# Side-chain replacements in a minibinder against an AsnC/Lrp ligand-binding domain

The target is the transcription regulator AsnC/Lrp ligand binding domain-containing protein from Heyndrickxia.

Target sequence: MKRLQEKGIIEGFSARVSPKAVGREVVAYMQVSEIKMSTYTEFEKWIVQVPEIVECHRLTGAVSYLLKAAVTSMDHLSKLIDRLTPYGNINTSIVLSSPVAFRCITPVPFEEKQKN

Starting binder, 77 residues: NNNSKGGVSPQQVADMEEYVKKMSEEEMEEMADFIEKNSRNMNKAEALLMLRTMLRRSKDPKLKRKIRRIIKKVEAQ

Predicted structure:
Amino acid sequence: MKRLQEKGIIEGFSARVSPKAVGREVVAYMQVSEIKMSTYTEFEKWIVQVPEIVECHRLTGAVSYLLKAAVTSMDHLSKLIDRLTPYGNINTSIVLSSPVAFRCITPVPFEEKQKN
Amino acid sequence: NNNSKGGVSPQQVADMEEYVKKMSEEEMEEMADFIEKNSRNMNKAEALLMLRTMLRRSKDPKLKRKIRRIIKKVEAQ
């Protein structure tokens, strides 16, 4: 419904795609830390154009960004890391399994939401 | 007690075994090459756990020698 999008309750619509089904067999998370202040804008402008990065979040604390990548191989992941290292210190974690791969956000029930 | 030795829990070991169990010899070699290049950008204890698990499961003597060499390199970091 158009009114729910106008109110910001629904942010958009998309399809959830299996990385493996489209040839992206390796999923990894990368923590980016120690980014220089002068490179935050440059990093964000660049990272939004990187198709292997499927999520990028700015965090509070010692880690500035948490990235999720879906790539075709370990070699592909290695090349992606090489492109990230100029921006900061990178810590890489390979996803071993995803017990909850994705879950839709459901509204808080009206009773709980209106509780005082 | 063995609760926190080297930062690797029994659950982490079990998860790693399940992951490596599904890998071919070629995939193990690709992972070993990745770790050799990128271990400074990974948690050291977890990288070593992956390498040791692959070493136990590989049936290729050439790959086993390569993995042993990489383990020594990572341990020395």

All structures here were predicted, and every statement about binding rests on computed assessments of those interfaces rather than on measurement.

1. The first variant carried Glu30→Gly in the binder's second helix, where the glutamate only grazed the target's Met74. Computed binding was essentially unaltered, and the starting sequence remained the working design. Glycine kept the same faint contact, which suggested that the acidic side chain was contributing little in this setting.

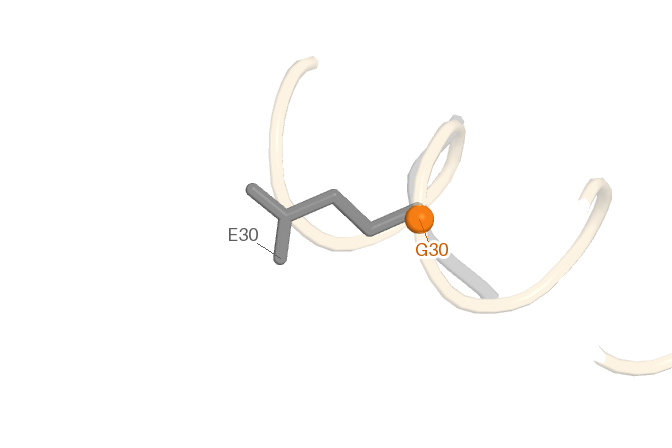
Glu30→Gly, with no target residue near enough to draw; in the close-ups the old side chain is gray, the new one orange and target residues blue. In every panel, a dashed line is a polar contact in that particular model; only those that persist from model to model count as bonds in the text.

2. Ala14→Lys/Glu26→Lys changed sites in the binder's first and second helices, neither in steady contact with the target. From what the model said, the pair likely had little effect on binding, and it was not kept. Neither lysine found a partner, so the added positive charge apparently lay too far from the interface to matter.

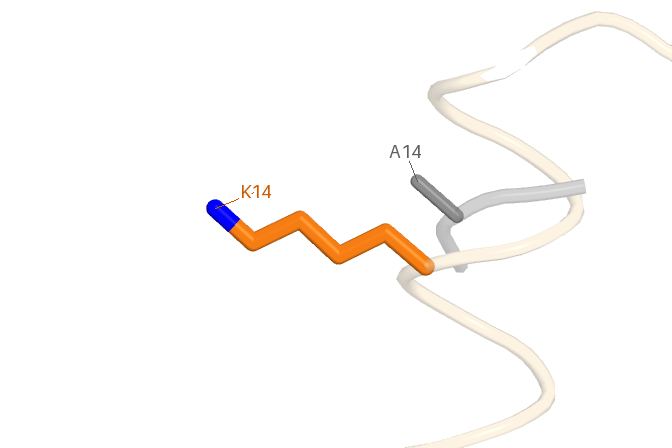
Ala14→Lys, with no target residue within drawing range.

3. Phe34→Trp enlarged a ring in the second helix that lay against Met74, Leu77, Ser78 and Ile81, a largely hydrophobic face of a target helix. The resulting variant was predicted to be a far looser binder than the working design and was dropped. It could not be placed reliably on the target, so its contacts were unknown. The indole may have been too bulky for a site that accommodated a phenyl ring.

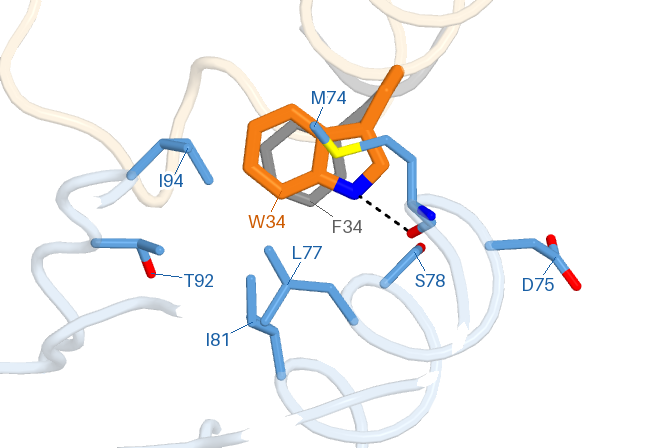
Phe34→Trp beside target Met74, Asp75, Leu77, Ser78, Ile81, Thr92 and Ile94.

4. Glu30→Asn put a shorter, neutral amide in place of the glutamate that skimmed target Met74. Once it was introduced, predicted binding was neither appreciably tighter nor weaker, and the working design stood. Asparagine made the same marginal contact, again suggesting a tolerant position at the rim of the interface.

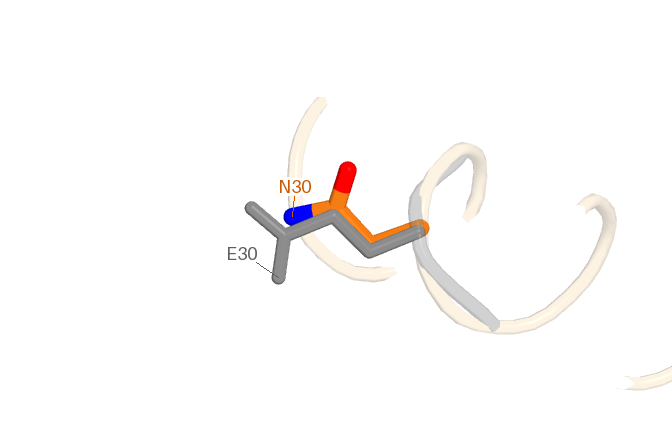
Asn replacing Glu30, with no target residue close enough to appear.

5. Asn38→Glu/Ala45→Gly altered a second-helix residue that hydrogen-bonded to target Ser78, together with a third-helix residue that had no steady contact. With both made, recognition of the target was predicted to improve, and this became the working design. Glu38 kept the hydrogen bond and also rested against Ser78 and Ile81, although its charge came close to the target's Asp82. In the adjoining binder loop, Asn41 gained contact with Ile81 and a further hydrogen bond from its backbone to Thr92, while the backbone of Asn43 bonded to target Asn91. Gly45 made no lasting contact. The longer side chain and a better-seated loop may have outweighed the repulsion, but neither replacement could be credited alone.

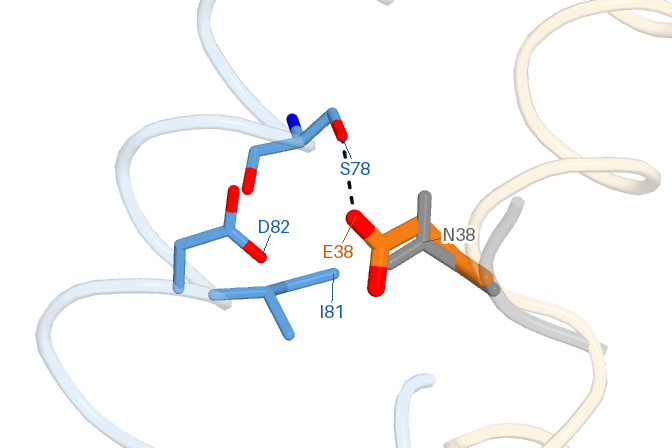
Asn38→Glu among target Ser78, Ile81 and Asp82.

6. The binder was next altered by Glu38→Trp, replacing the glutamate that met target Ser78 and Ile81 and sat near Asp82. Its modelled grip was thereby tightened, and Trp38 was carried forward. The tryptophan still hydrogen-bonded to Ser78 and spread across Ile81, Asp82 and Thr85. The loop gave up the contacts it had just gained, and Asn41 instead bonded to target Asn89 and the backbone of Ile90. An indole probably suited this spot because it covered more of the helix, offered a hydrogen-bond donor and brought no negative charge to Asp82.

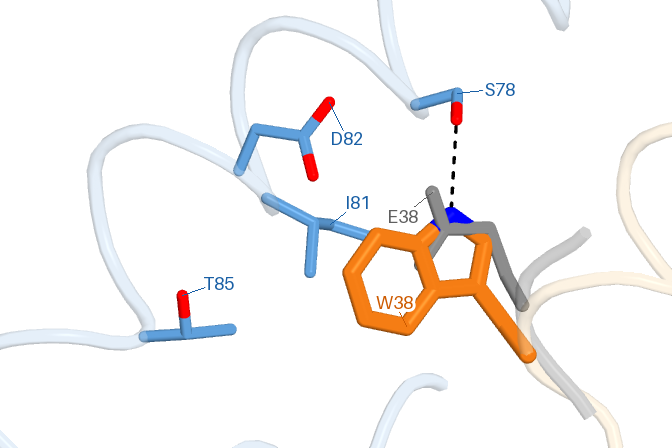
Glu38→Trp with target Ser78, Ile81, Asp82 and Thr85.

7. Lys37→Asn/Trp38→Ile changed neighbors in the second helix: the lysine formed a salt bridge with target Asp82, and the tryptophan bonded to Ser78 and covered Ile81, Asp82 and Thr85. Computed binding was much weaker, and the variant was discarded. Asn37 merely brushed Ser78, and Ile38 reached only Ser78 and Ile81, with no hydrogen bond. Binder Asn41 traded its bonds to Asn89 and Ile90 for its earlier contacts with Ile81 and Thr92, and Phe34 picked up Ile94. Losing the salt bridge and the broad ring together was the likely cause, though their shares could not be separated.

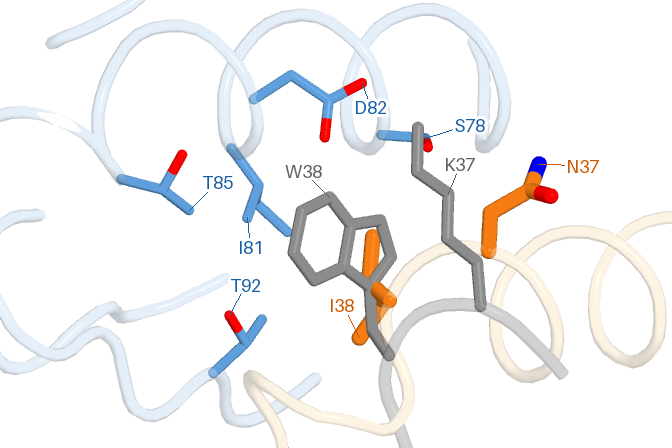
Lys37→Asn/Trp38→Ile near target Ser78, Ile81, Asp82, Thr85 and Thr92.

8. Tyr19→Gln/Met50→Ala involved residues facing Leu96 in a target loop, the first-helix tyrosine lying against it and the third-helix methionine just reaching it. According to the model, the pair likely diminished binding greatly, and it was not adopted. Gln19 still touched Leu96 and even hydrogen-bonded to its backbone, whereas Ala50 lost contact. Binder Asp15 closed in on Leu96, and Phe34 on Ile94. The new hydrogen bond seemed a poor exchange for the nonpolar surface removed around the leucine.

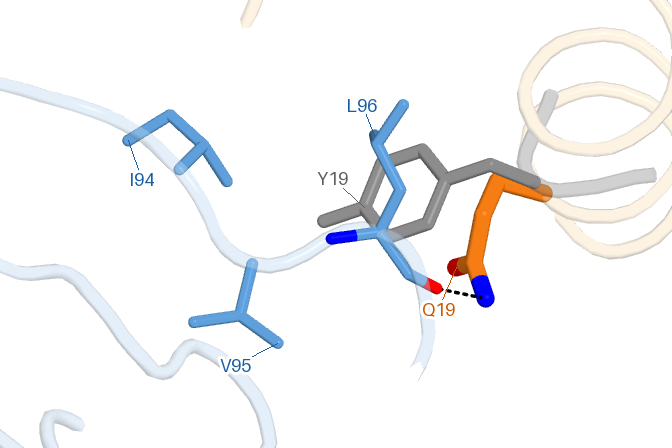
Tyr19→Gln beside target Ile94, Val95 and Leu96.

9. Phe34→Val put a small, branched side chain in place of the ring, which now contacted target Thr92 as well as Met74, Leu77, Ser78 and Ile81. This variant was predicted to bind far more loosely than the working design and was rejected. No dependable bound arrangement emerged. Valine was presumably too short to span the patch, so hydrophobic character alone did not appear sufficient.

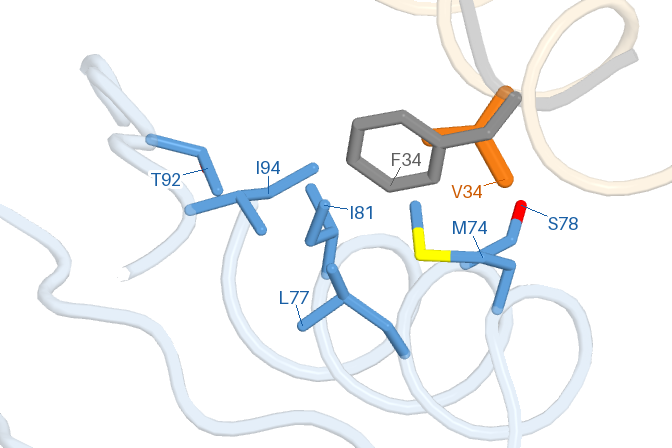
Phe34→Val with target Met74, Leu77, Ser78, Ile81, Thr92 and Ile94.

10. Glu30→Pro/Phe34→Asn changed the same ring along with the glutamate a turn away, which by now lightly touched target Ser73, Met74 and Asp75. With these introduced, the design became a much weaker binder in the prediction and was set aside. Its position on the target was uncertain. Asparagine would cover a hydrophobic patch poorly, and proline could have distorted the helix; either might have been enough.

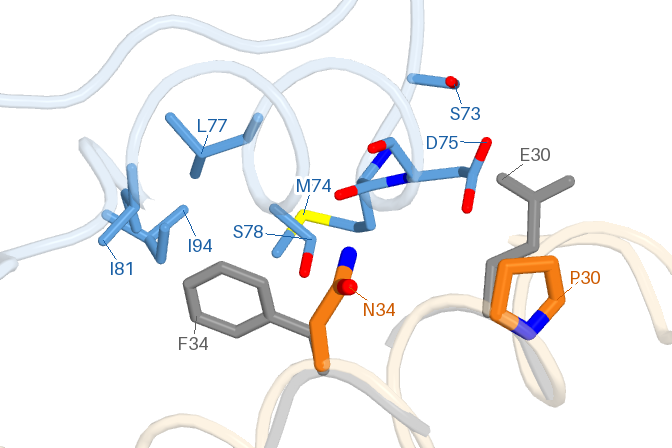
Glu30→Pro/Phe34→Asn laid onto the earlier design's pose, with target Ser73, Met74, Asp75, Leu77, Ser78, Ile81 and Ile94.

11. Met16→Ile/Lys37→His replaced a first-helix methionine resting on target Leu96 and the lysine paired with Asp82. Recognition was predicted to deteriorate, and the working design was retained. Ile16 maintained the contact with Leu96, but His37 only skirted Ser78 and Asp82. Histidine is shorter than lysine and mostly uncharged at neutral pH, so the missing salt bridge was the more evident explanation, although the isoleucine may also have contributed.

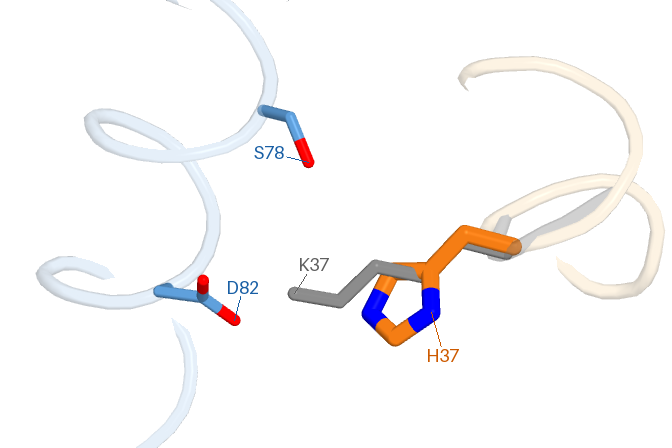
Lys37→His near target Ser78 and Asp82.

12. Tyr19→Ala, on its own, cut the side chain lying against target Leu96 back to a methyl group. The binder's computed grip was greatly loosened, and the tyrosine stayed. Ala19 still reached Leu96, while binder Glu30 settled against Met74 and Phe34 against Ile94. This isolated the importance of Tyr19: a residual contact apparently could not replace the broad surface of the ring, which may also have braced the binder's own helices.

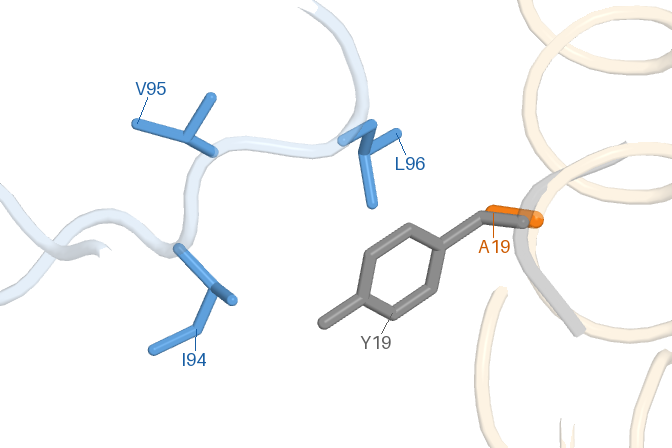
Tyr19→Ala with target Ile94, Val95 and Leu96.

13. Met31→Leu/Lys37→Ala changed a second-helix methionine in contact with target Met74 and the lysine bridging to Asp82. The calculation gave much weaker binding, and neither replacement was kept. Leu31 preserved the Met74 contact, whereas Ala37 no longer engaged the target. Binder Phe34 and Met50 both gained contact with Ile94 without rescuing the variant. The lost charge pair was again a plausible cause, though a poorer fit of leucine could not be excluded.

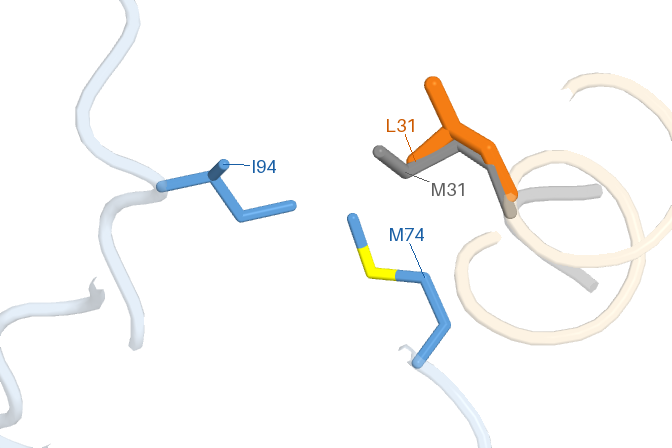
Met31→Leu beside target Met74 and Ile94.

14. Tyr19→Gly/Glu30→Asn removed the ring over target Leu96 and neutralized the glutamate at the edge of Ser73, Met74 and Asp75. The model indicated that binding was likely much diminished, and the variant went no further. It yielded no trustworthy complex. Asn30 had been harmless in the starting design and Ala19 costly by itself, so suspicion fell on Gly19, which would both strip away the ring and destabilize the first helix.

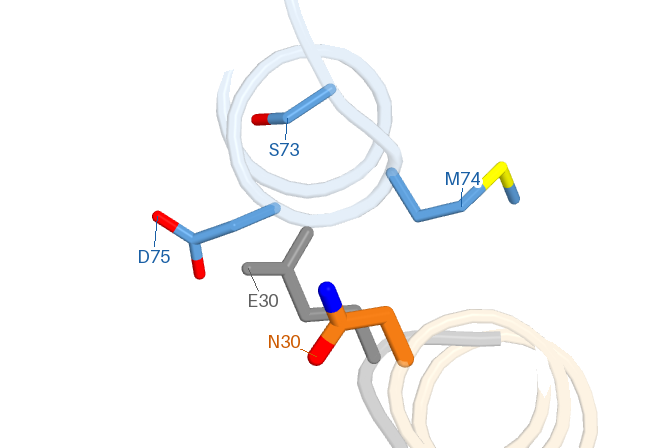
Glu30→Asn near target Ser73, Met74 and Asp75.

15. Phe34→Met substituted a flexible hydrophobic chain for the ring spanning target Met74, Leu77, Ser78, Ile81 and Thr92. The result was a far looser predicted binder than the working design, so Phe34 remained. Methionine held Met74, Leu77 and Ser78 but missed Ile81 and Thr92, and binder Met31 gained Ile94. Taken with the other replacements here, this suggested that the site needed the particular size and flat shape of phenylalanine.

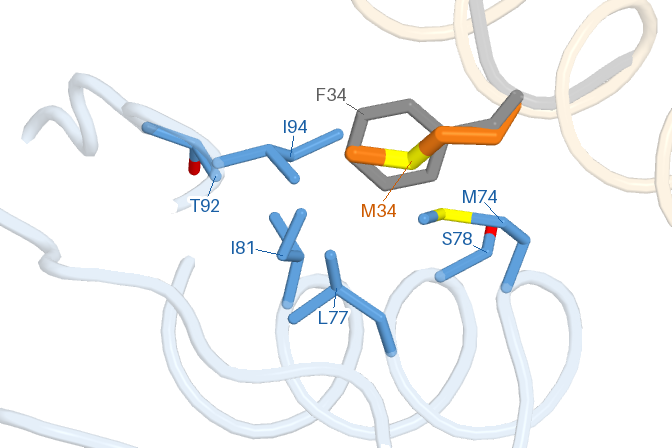
Phe34→Met among target Met74, Leu77, Ser78, Ile81, Thr92 and Ile94.

16. Lys37→Pro was a lone replacement of the residue salt-bridged to target Asp82. Once it was made, expected binding became much weaker, and it was not retained. The model could not settle on a docked position. Proline removed the charge but probably also disturbed the helix bearing Phe34 and Trp38, so this was not a clean test of the salt bridge.

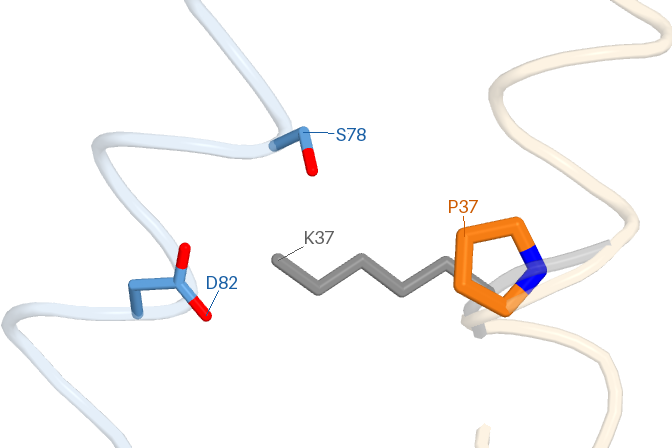
Lys37→Pro with target Ser78 and Asp82.

17. Asp15→Ala/Glu46→Asp changed a first-helix aspartate that grazed target Leu96 and a third-helix glutamate without steady contact. Predicted recognition improved, and both replacements entered the working design. Ala15 touched Leu96 just as lightly, and Asp46 stayed clear of the target, so the contacts did not explain the gain. Alanine may have stabilized the helix or spared the leucine a charged neighbor, but it was not tested separately.

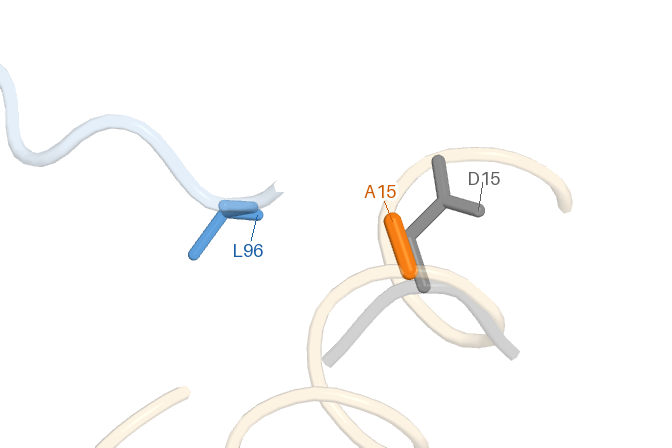
Asp15→Ala beside target Leu96.

18. Ala15→Val/Met16→Ser altered adjacent first-helix residues, the alanine at the fringe of target Leu96 and the methionine firmly against it. The modelled grip was loosened, and the pair was left behind. The roles had reversed, with Val15 pressing on Leu96 and Ser16 scarcely reaching it. The valine probably failed to make up for the long nonpolar methionine, and both new residues are also poorer helix formers than those they replaced.

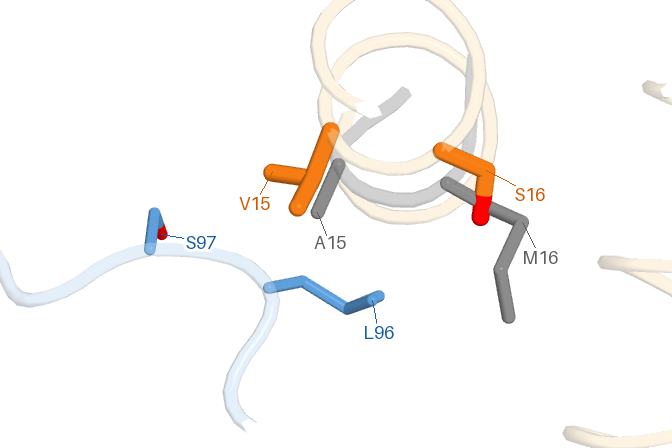
Ala15→Val/Met16→Ser with target Leu96 and Ser97.

19. Glu30→Gly was tried again, now in a background where the glutamate brushed target Ser73 and Asp75 as well as Met74. Computed binding was tighter, and the replacement was kept. Gly30 retained only a faint contact with Met74. Removing a carboxylate from the vicinity of Asp75 may have helped, which would fit the lack of effect in the starting design, where that approach was not seen. Such light contacts made this a tentative explanation.

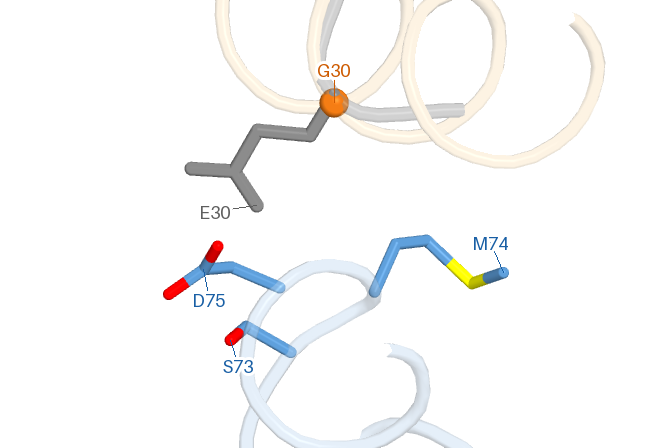
Glu30→Gly near target Ser73, Met74 and Asp75.

That variant was the best design of the run. It differed from the start by Asp15→Ala/Glu30→Gly/Asn38→Trp/Ala45→Gly/Glu46→Asp and was predicted to bind far better, with a confidently modelled interface.

Final sequence: NNNSKGGVSPQQVAAMEEYVKKMSEEEMEGMADFIEKWSRNMNKGDALLMLRTMLRRSKDPKLKRKIRRIIKKVEAQ

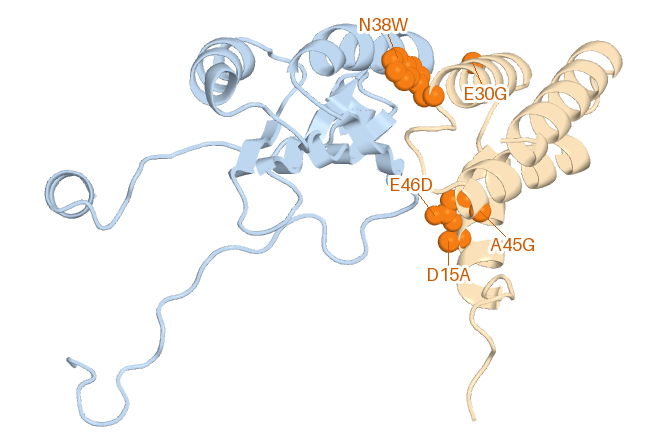
The whole final complex, with the target pale blue, the binder pale orange and side chains that differ from the start as orange spheres.

The predictions favored a binder whose second helix covered the target helix from Met74 to Thr85. That meant phenylalanine at binder position 34, against Met74, Leu77, Ser78 and Ile81, with Met31 alongside on Met74. Position 38 did best with tryptophan, which bonded to Ser78 and extended over Ile81, Asp82 and Thr85. A long, positive side chain at 37 appeared to suit Asp82, although every replacement of that lysine came with another change or introduced proline.

Beyond that helix, the models favored the aromatic Tyr19 over target Ile94 and Leu96, with a sizeable nonpolar residue such as Met16 also on Leu96. The binder's loop residue Asn41, never itself replaced, supplied hydrogen bonds to Asn89 and to the backbones of Ile90 and Thr92. At the rim, small uncharged residues at 15 and 30 were preferred in the later designs, the first only as part of a pair.

The predictions argued against larger, smaller or more flexible substitutes for Phe34, against trimming Tyr19 or giving up the salt bridge, and against proline in the second helix. Acidic side chains near target Asp75 and Asp82 were tolerated, but predicted binding improved when they were replaced.